Q: The target is an SMI1/KNR4 family protein from Spirosoma, possibly just one domain of it.

Target sequence: MISFDQNGNLTPYSLVRLKTTDVFKHFVTDFPQSTARPILYEHFLSYVNDLTHLLDQSIHQWLGGSFISSKVDPNDIDCVNLIVFNESLEQSIDSLIPYLLIGGSRDTYYVDGHLIAIYPSTDERYEAITLPSIDYWRAFLMKDRQDNPRGIIELIDAN

Starting minibinder: SKEYRKIKRLAKLLVKYYYKNKDKGKGLSFLFKLIFKLEKMFNEGEIDFDDDSDDYDEKILKKIIQ

Predicted structure:
Amino acid sequence: MISFDQNGNLTPYSLVRLKTTDVFKHFVTDFPQSTARPILYEHFLSYVNDLTHLLDQSIHQWLGGSFISSKVDPNDIDCVNLIVFNESLEQSIDSLIPYLLIGGSRDTYYVDGHLIAIYPSTDERYEAITLPSIDYWRAFLMKDRQDNPRGIIELIDAN
Amino acid sequence: SKEYRKIKRLAKLLVKYYYKNKDKGKGLSFLFKLIFKLEKMFNEGEIDFDDDSDDYDEKILKKIIQ
């Protein structure tokens, strides 16, 4: 059951798995007085669509920040993209960087996009890169600026 | 904002460094590591967004690369 605590932070304080349609219901439809949330959601869908087109793979995403809080009109969406690494990504890297680096997608999409590169568990880069990135972004997203705990969303395909 | 403009400028310098060194065993994974370090520095307040000197950006770049 999703709820908000006294600080407006999402509960439970965990990675909450939701379909895209559930995110729309809980964070757009359930905020009927918000003027920002429908616009942010539309921009987020465009961001995901455009990024997925560049990558030719399904991607997993975590959502955080004030959009996932009780704030009526958040300014942006924080999004971590968990992307399976392959060498062909280099062919598109100049086009990908704006989606995967903080600030690169704020003007066009109002999204702060980030990257976790997923290497196979048998690859030495899994322990050197993937796991530290997962640990960092979970810890960073699951705290507010006053160091209070908050839940975040893991998007699963609604397919 | 000036914070995101500084981050974009630093990111361009990192990408430029990546292209200069990618044929020397510094592959795409190396770039992803540099981006991660840059974002950690941003989040942890380690970047002075008011310092416009060229030497400052190179100092930050060196911290990230090392």

A: The structures and binding effects discussed here, however plausible, are only predictions, not measurements.

Q: The first trial is K8M, in the binder's first helix, where K8 forms a salt bridge with target D107. Is it a predicted upgrade or downgrade for binding?

A: An upgrade. M8 gives up the salt bridge and lies against target P98, L101 and G104. Covering this largely nonpolar patch is probably worth more than a charge pair that water can compete for. K8M is carried forward.

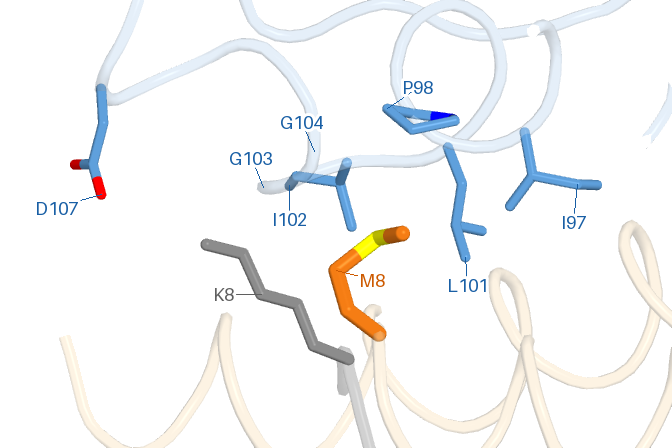
K8M near target P98, L101, G104 and D107, with the old side chain gray, the new one orange and target residues blue. In every panel, a dashed line is a polar contact in that particular model; some don't hold up in repeat predictions, and the text doesn't count them.

Q: Next is L31F, in the second helix, where L31 rests on target I93. Is it a predicted improvement or regression over the best design so far?

A: A large regression. F31 reaches both I93 and I97 of the target, but touching more does not mean fitting better. The rigid ring may be too bulky to sit comfortably against that helix.

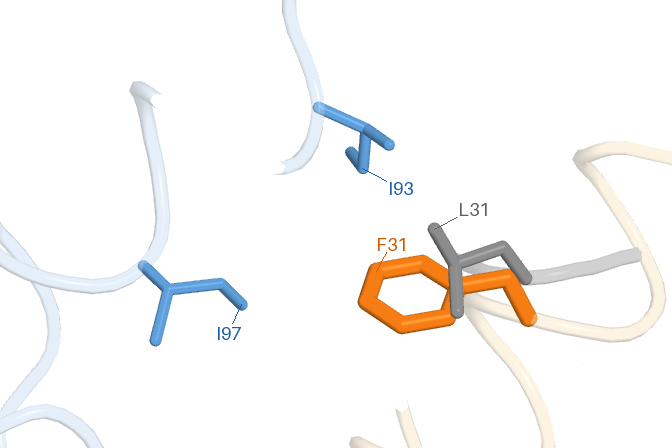
L31F beside target I93 and I97.

Q: Binder F32 nestles among target F85, L89, I93 and L115. Is F32M expected to weaken or strengthen the grip?

A: To weaken it greatly. M32 keeps F85, I93 and L115 but loses L89, and binder L31 comes away from target I93. The flexible methionine probably fills this spot less well than the ring and brings no new interaction in return.

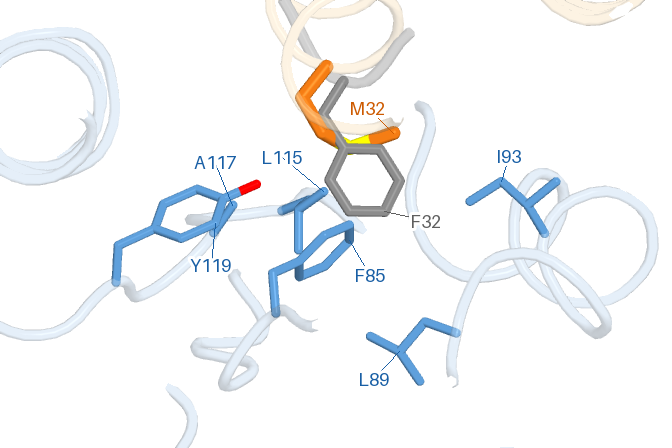
F32M with target F85, L89, I93 and L115.

Q: In the first helix, Y18 leans on target E90 and hydrogen-bonds to it. What verdict do the predictions give Y18F?

A: Unfavourable; predicted binding goes down. F18 still touches E90, but without the hydroxyl it cannot make the hydrogen bond. That bond is the likely loss, leaving a plain nonpolar ring beside an acid.

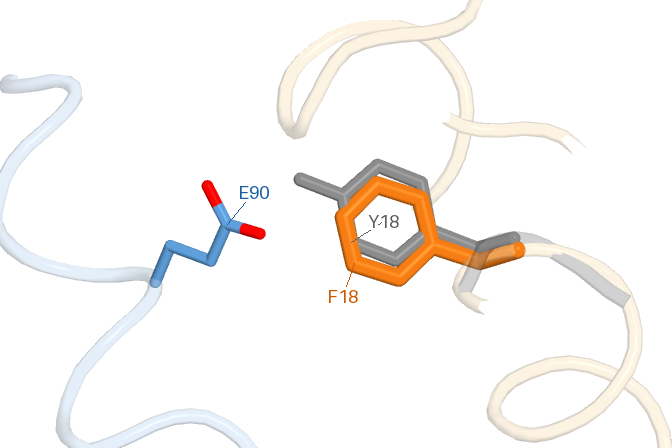
Y18F next to target E90.

Q: V15N and I35V come together. Binder V15 and I35 both touch target I97, one from each of the first two helices. Evaluate the pair against the best design so far.

A: It is predicted to underperform badly, and the binder finds no reliable position on the target. Turning one side chain polar and shortening the other may strip the nonpolar cover from I97, though the effect cannot be pinned on either alone.

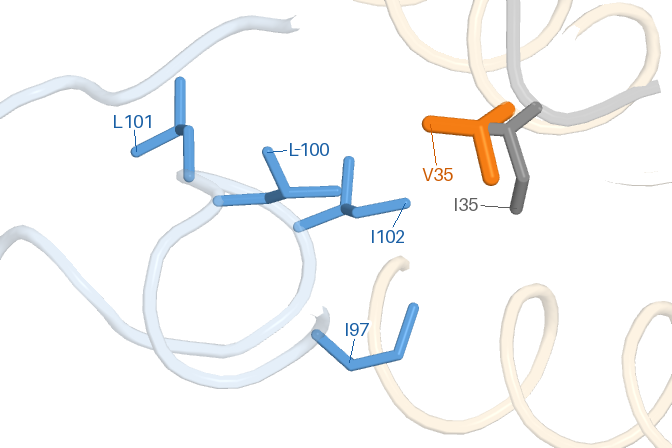
I35V with target I97, L100, L101 and I102.

Q: Binder F36 lies against target S133, Y136 and W137. Is F36D a predicted upgrade or downgrade?

A: A large downgrade, with no dependable bound arrangement to inspect. A short, charged aspartate is presumably a poor replacement for a broad ring beside the target's aromatic side chains.

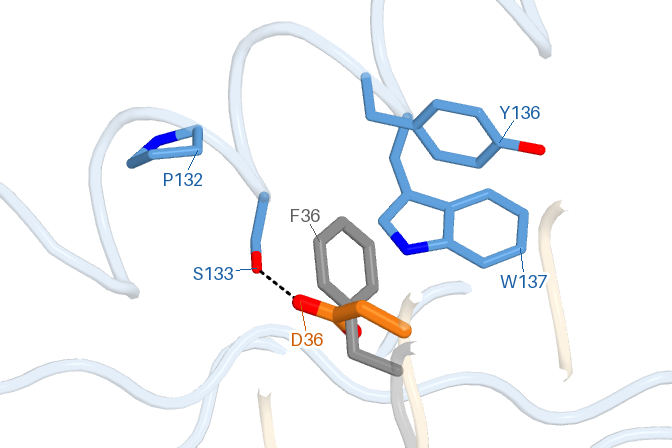
F36D by target S133, Y136 and W137.

Q: A11, in the binder's first helix, only grazes target I97 and L101. Is A11V an improvement or a regression in modelled binding?

A: A large regression. Again the binder cannot be placed with confidence, so any reason is tentative. The light contact may mean that alanine just fits, leaving no room for a branched valine, which also suits helices less well.

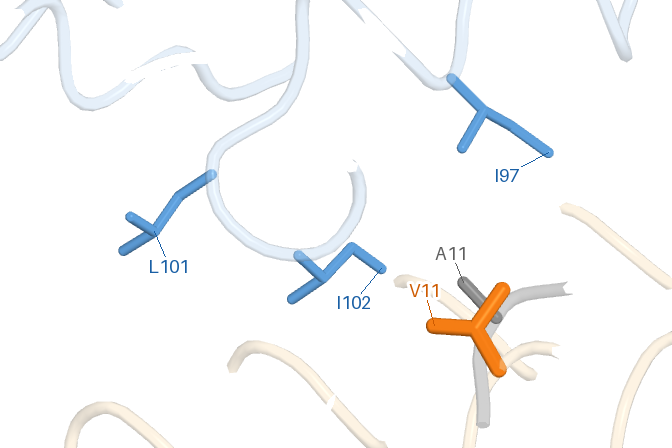
A11V facing target I97, L101 and I102.

Q: Now V15L with D55E. Binder V15 touches target I97, while D55, in the third helix, has no lasting contact with the target. Is the pair expected to weaken or strengthen the grip?

A: To strengthen it. L15 spans target I93 and I97, and binder Y19 now touches and hydrogen-bonds to target D94. E55 stays clear of the interface. Leucine's longer nonpolar reach is a plausible explanation, but neither substitution is tried alone. Both are carried forward.

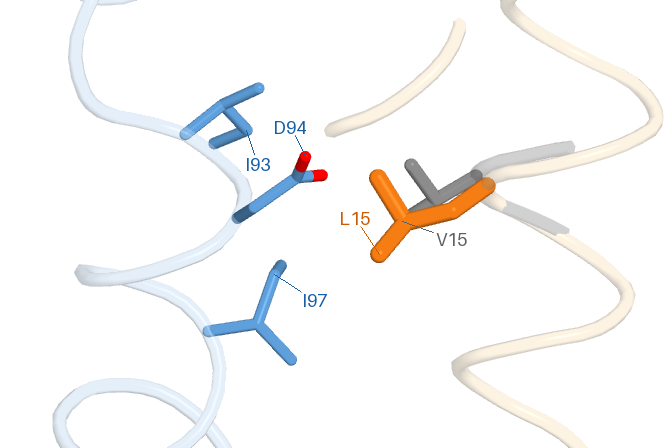
V15L alongside target I93, D94 and I97.

Q: Binder I7, in the first helix, rests against target L101. What is the predicted verdict on I7V?

A: Neutral; predicted binding is about flat. V7 still meets L101, and binder M8 picks up target G103. The extra carbon of isoleucine seems to add little here. The best design so far keeps I7.

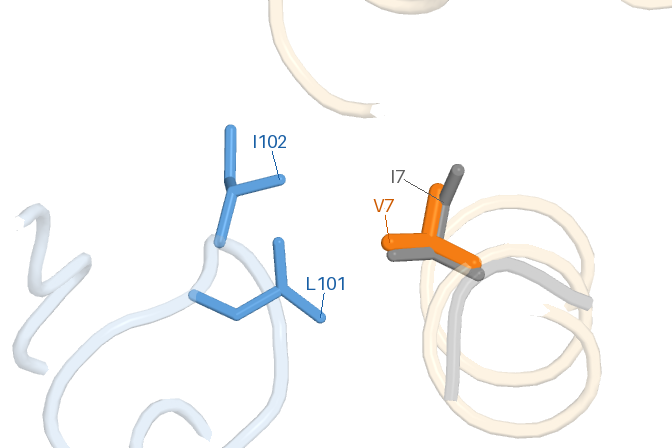
I7V near target L101 and I102.

Q: M8Y is paired with I35W. Binder M8 now touches target P98 and G104, and I35 touches target I97. How does this variant compare with the best design so far?

A: It is expected to underperform by a wide margin. Y8 keeps G104 but loses P98, while W35 spreads over target I97, L100 and L101. Binder S29 loses its hydrogen bonds to target Y119 and R125, and binder L28 leaves target L89. Despite some new contacts elsewhere, the added bulk may unseat the start of the second helix. Either ring could be responsible.

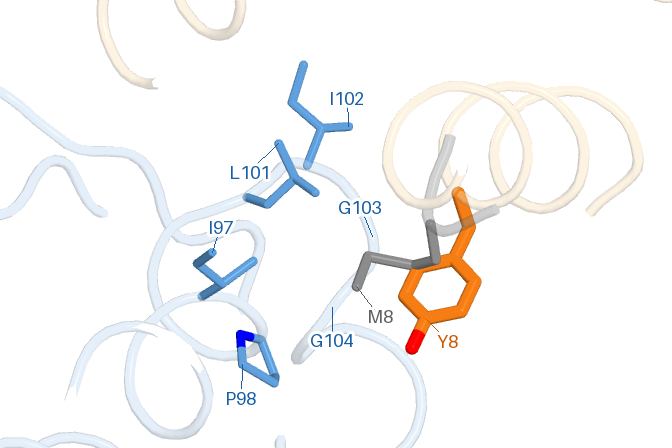
M8Y with target P98, L101 and G104.

Q: Further along the second helix come F42L and N43K. Binder F42 touches target I102, and N43 hydrogen-bonds to target Y136 while touching F140. Is the pair a predicted upgrade or downgrade?

A: A large downgrade. L42 still meets I102, and K43 lies along target I102, W137 and F140 without the hydrogen bond. Binder Y4 also loses target I102 and R106, touching G104 instead. A charge in nonpolar surroundings could be costly, as could the smaller side chain at 42; this trial cannot separate them.

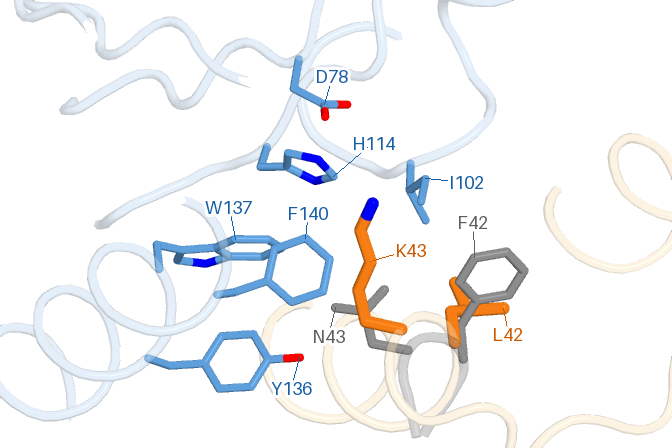
F42L and N43K among target I102, Y136, W137 and F140.

Q: Next are Y4N and N43M. Binder Y4 touches target I102, G103 and R106, hydrogen-bonding to R106, and N43 has its contacts with target Y136 and F140. Is this a predicted improvement or regression?

A: Neither; it performs on par and is not kept. N4 retains only G103, M43 touches target I102 and F140, and binder I35 gains target L101. Both old hydrogen bonds go, so neither appears essential, although new nonpolar contact may be offsetting a loss.

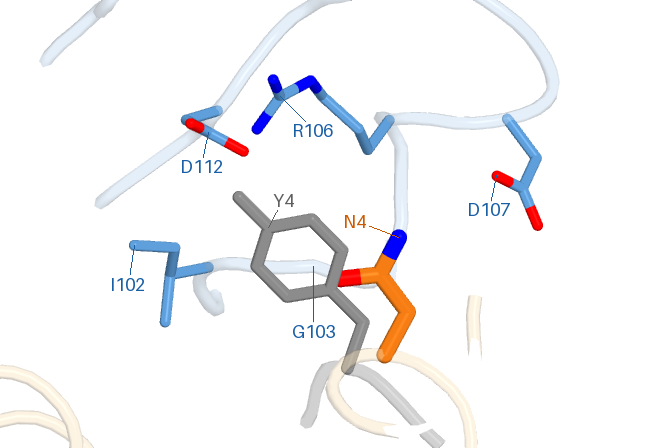
Y4N near target I102, G103 and R106.

Q: Y4W changes that same tyrosine alone, with its contacts to target I102, G103 and R106. Is it expected to weaken or strengthen the grip?

A: Neither; the predicted grip is essentially unchanged. W4 touches the same residues without the hydrogen bond to R106. This position near the binder's tip seems tolerant, and Y4 stays.

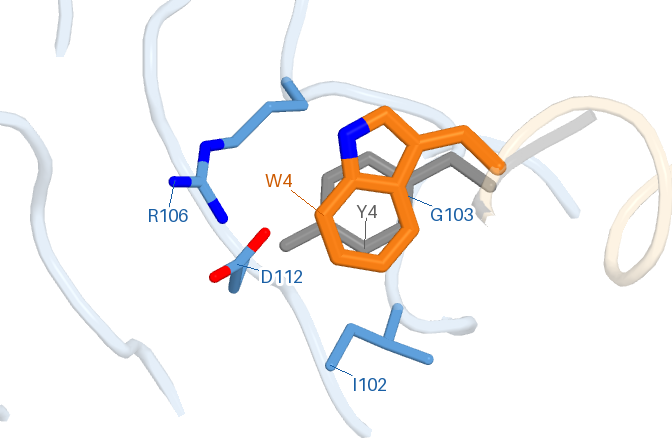
Y4W against target I102, G103 and R106.

Q: F36T comes with L38M. Binder F36 lies on target S133, Y136 and W137, and L38 touches target L101. What verdict do the predictions give?

A: Strongly unfavourable; predicted binding drops a long way. M38 still meets L101, but T36 has no stable contact with the target. Binder F32 gains target L100, while binder S29 loses its hydrogen bonds and Y19 loses some contact with target D94. Together with F36D, this suggests that the ring at 36 matters, though L38M may contribute.

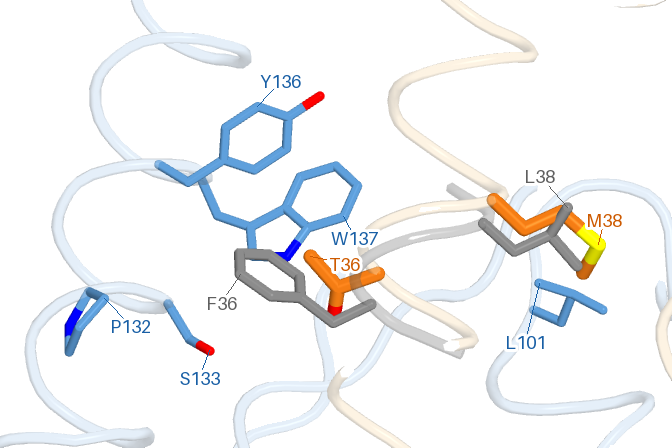
F36T and L38M with target L101, S133, Y136 and W137.

Q: Binder F32 sits among target F85, L89, I93, L115 and A117. Evaluate F32E against the best design so far.

A: It is predicted to outperform it, and the binder shifts on the target. E32 leaves the nonpolar cluster, hydrogen-bonds to the backbone of target A117 and to Y119, and rests against Y119 and I129. Binder Y4 moves away from target I102 and G103 toward L101 and D107, hydrogen-bonding to D107 rather than R106.

Unlike methionine, glutamate can make strong, directional hydrogen bonds, which may repay the loss of the ring. Because the whole binder moves, the gain need not be purely local. F32E is carried forward.

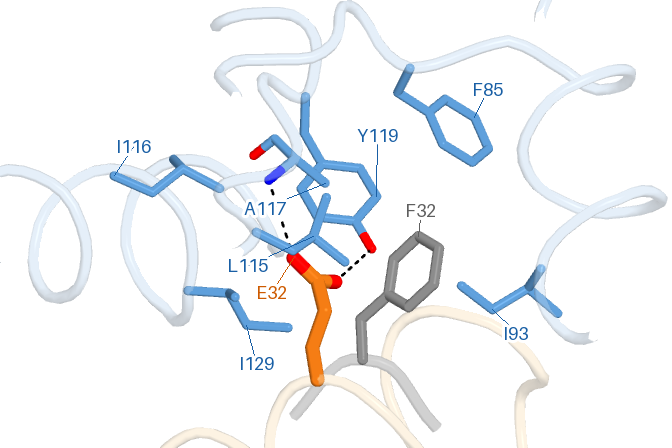
F32E with target F85, I93, A117, Y119 and I129.

Q: Binder E44, in the second helix, only brushes target Y136. Is E44G a predicted upgrade or downgrade?

A: Neither; a sideways move, and E44 stays. G44 makes no lasting contact, as might be expected at the rim. Binder L28 loses target Y119, E32 loses its bond to target A117, and E39 loses target I102. The contacts do not explain why those losses cost so little.

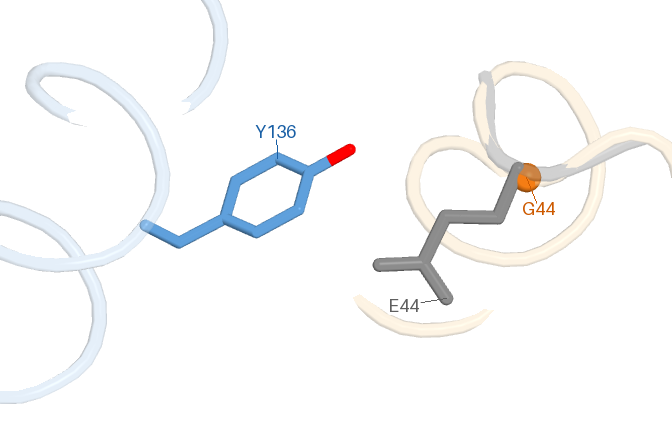
E44G beside target Y136.

Q: Which design is best overall?

A: The one carrying K8M, V15L, F32E and D55E. It is predicted to bind far better than the start, with a confidently modelled interface.

Final sequence: SKEYRKIMRLAKLLLKYYYKNKDKGKGLSFLEKLIFKLEKMFNEGEIDFDDDSDEYDEKILKKIIQ

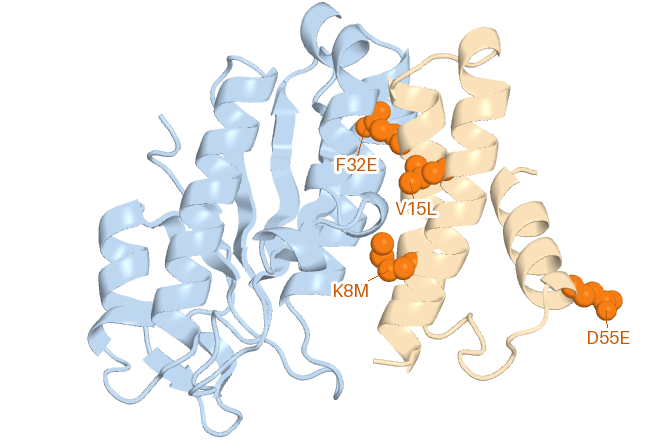
The whole final complex, with the target pale blue, the binder pale orange and side chains that differ from the start as orange spheres.

Q: What does this target want from a binder?

A: The predictions favor well-fitted nonpolar side chains over target I93, I97 and I102. That means small alanine at binder position 11, leucine at 15, 28 and 31, and isoleucine at 35, although the evidence for 15 and 35 comes from paired substitutions and 28 is never varied. They also favor phenylalanine at 36 against target Y136. Methionine beats lysine at 8, though it has no steady contact in the final complex.

Polar groups are favored where they find partners. Binder E32 bonds to target A117 and Y119, and Y18 offers its hydroxyl to an acid, first target E90 and finally D94. In the final model, binder K22 also pairs with D94 and E39 bonds to target H114, both untested. Binder positions 4, 7 and 44 look more forgiving, and 43 may accept methionine.

The predictions argue against extra bulk at binder positions 11 and 31, methionine at 32, losing the hydroxyl at 18, and small polar side chains at 36. Less certainly, they disfavor asparagine at 15, large rings at 8 and 35, and lysine at 43 together with leucine at 42.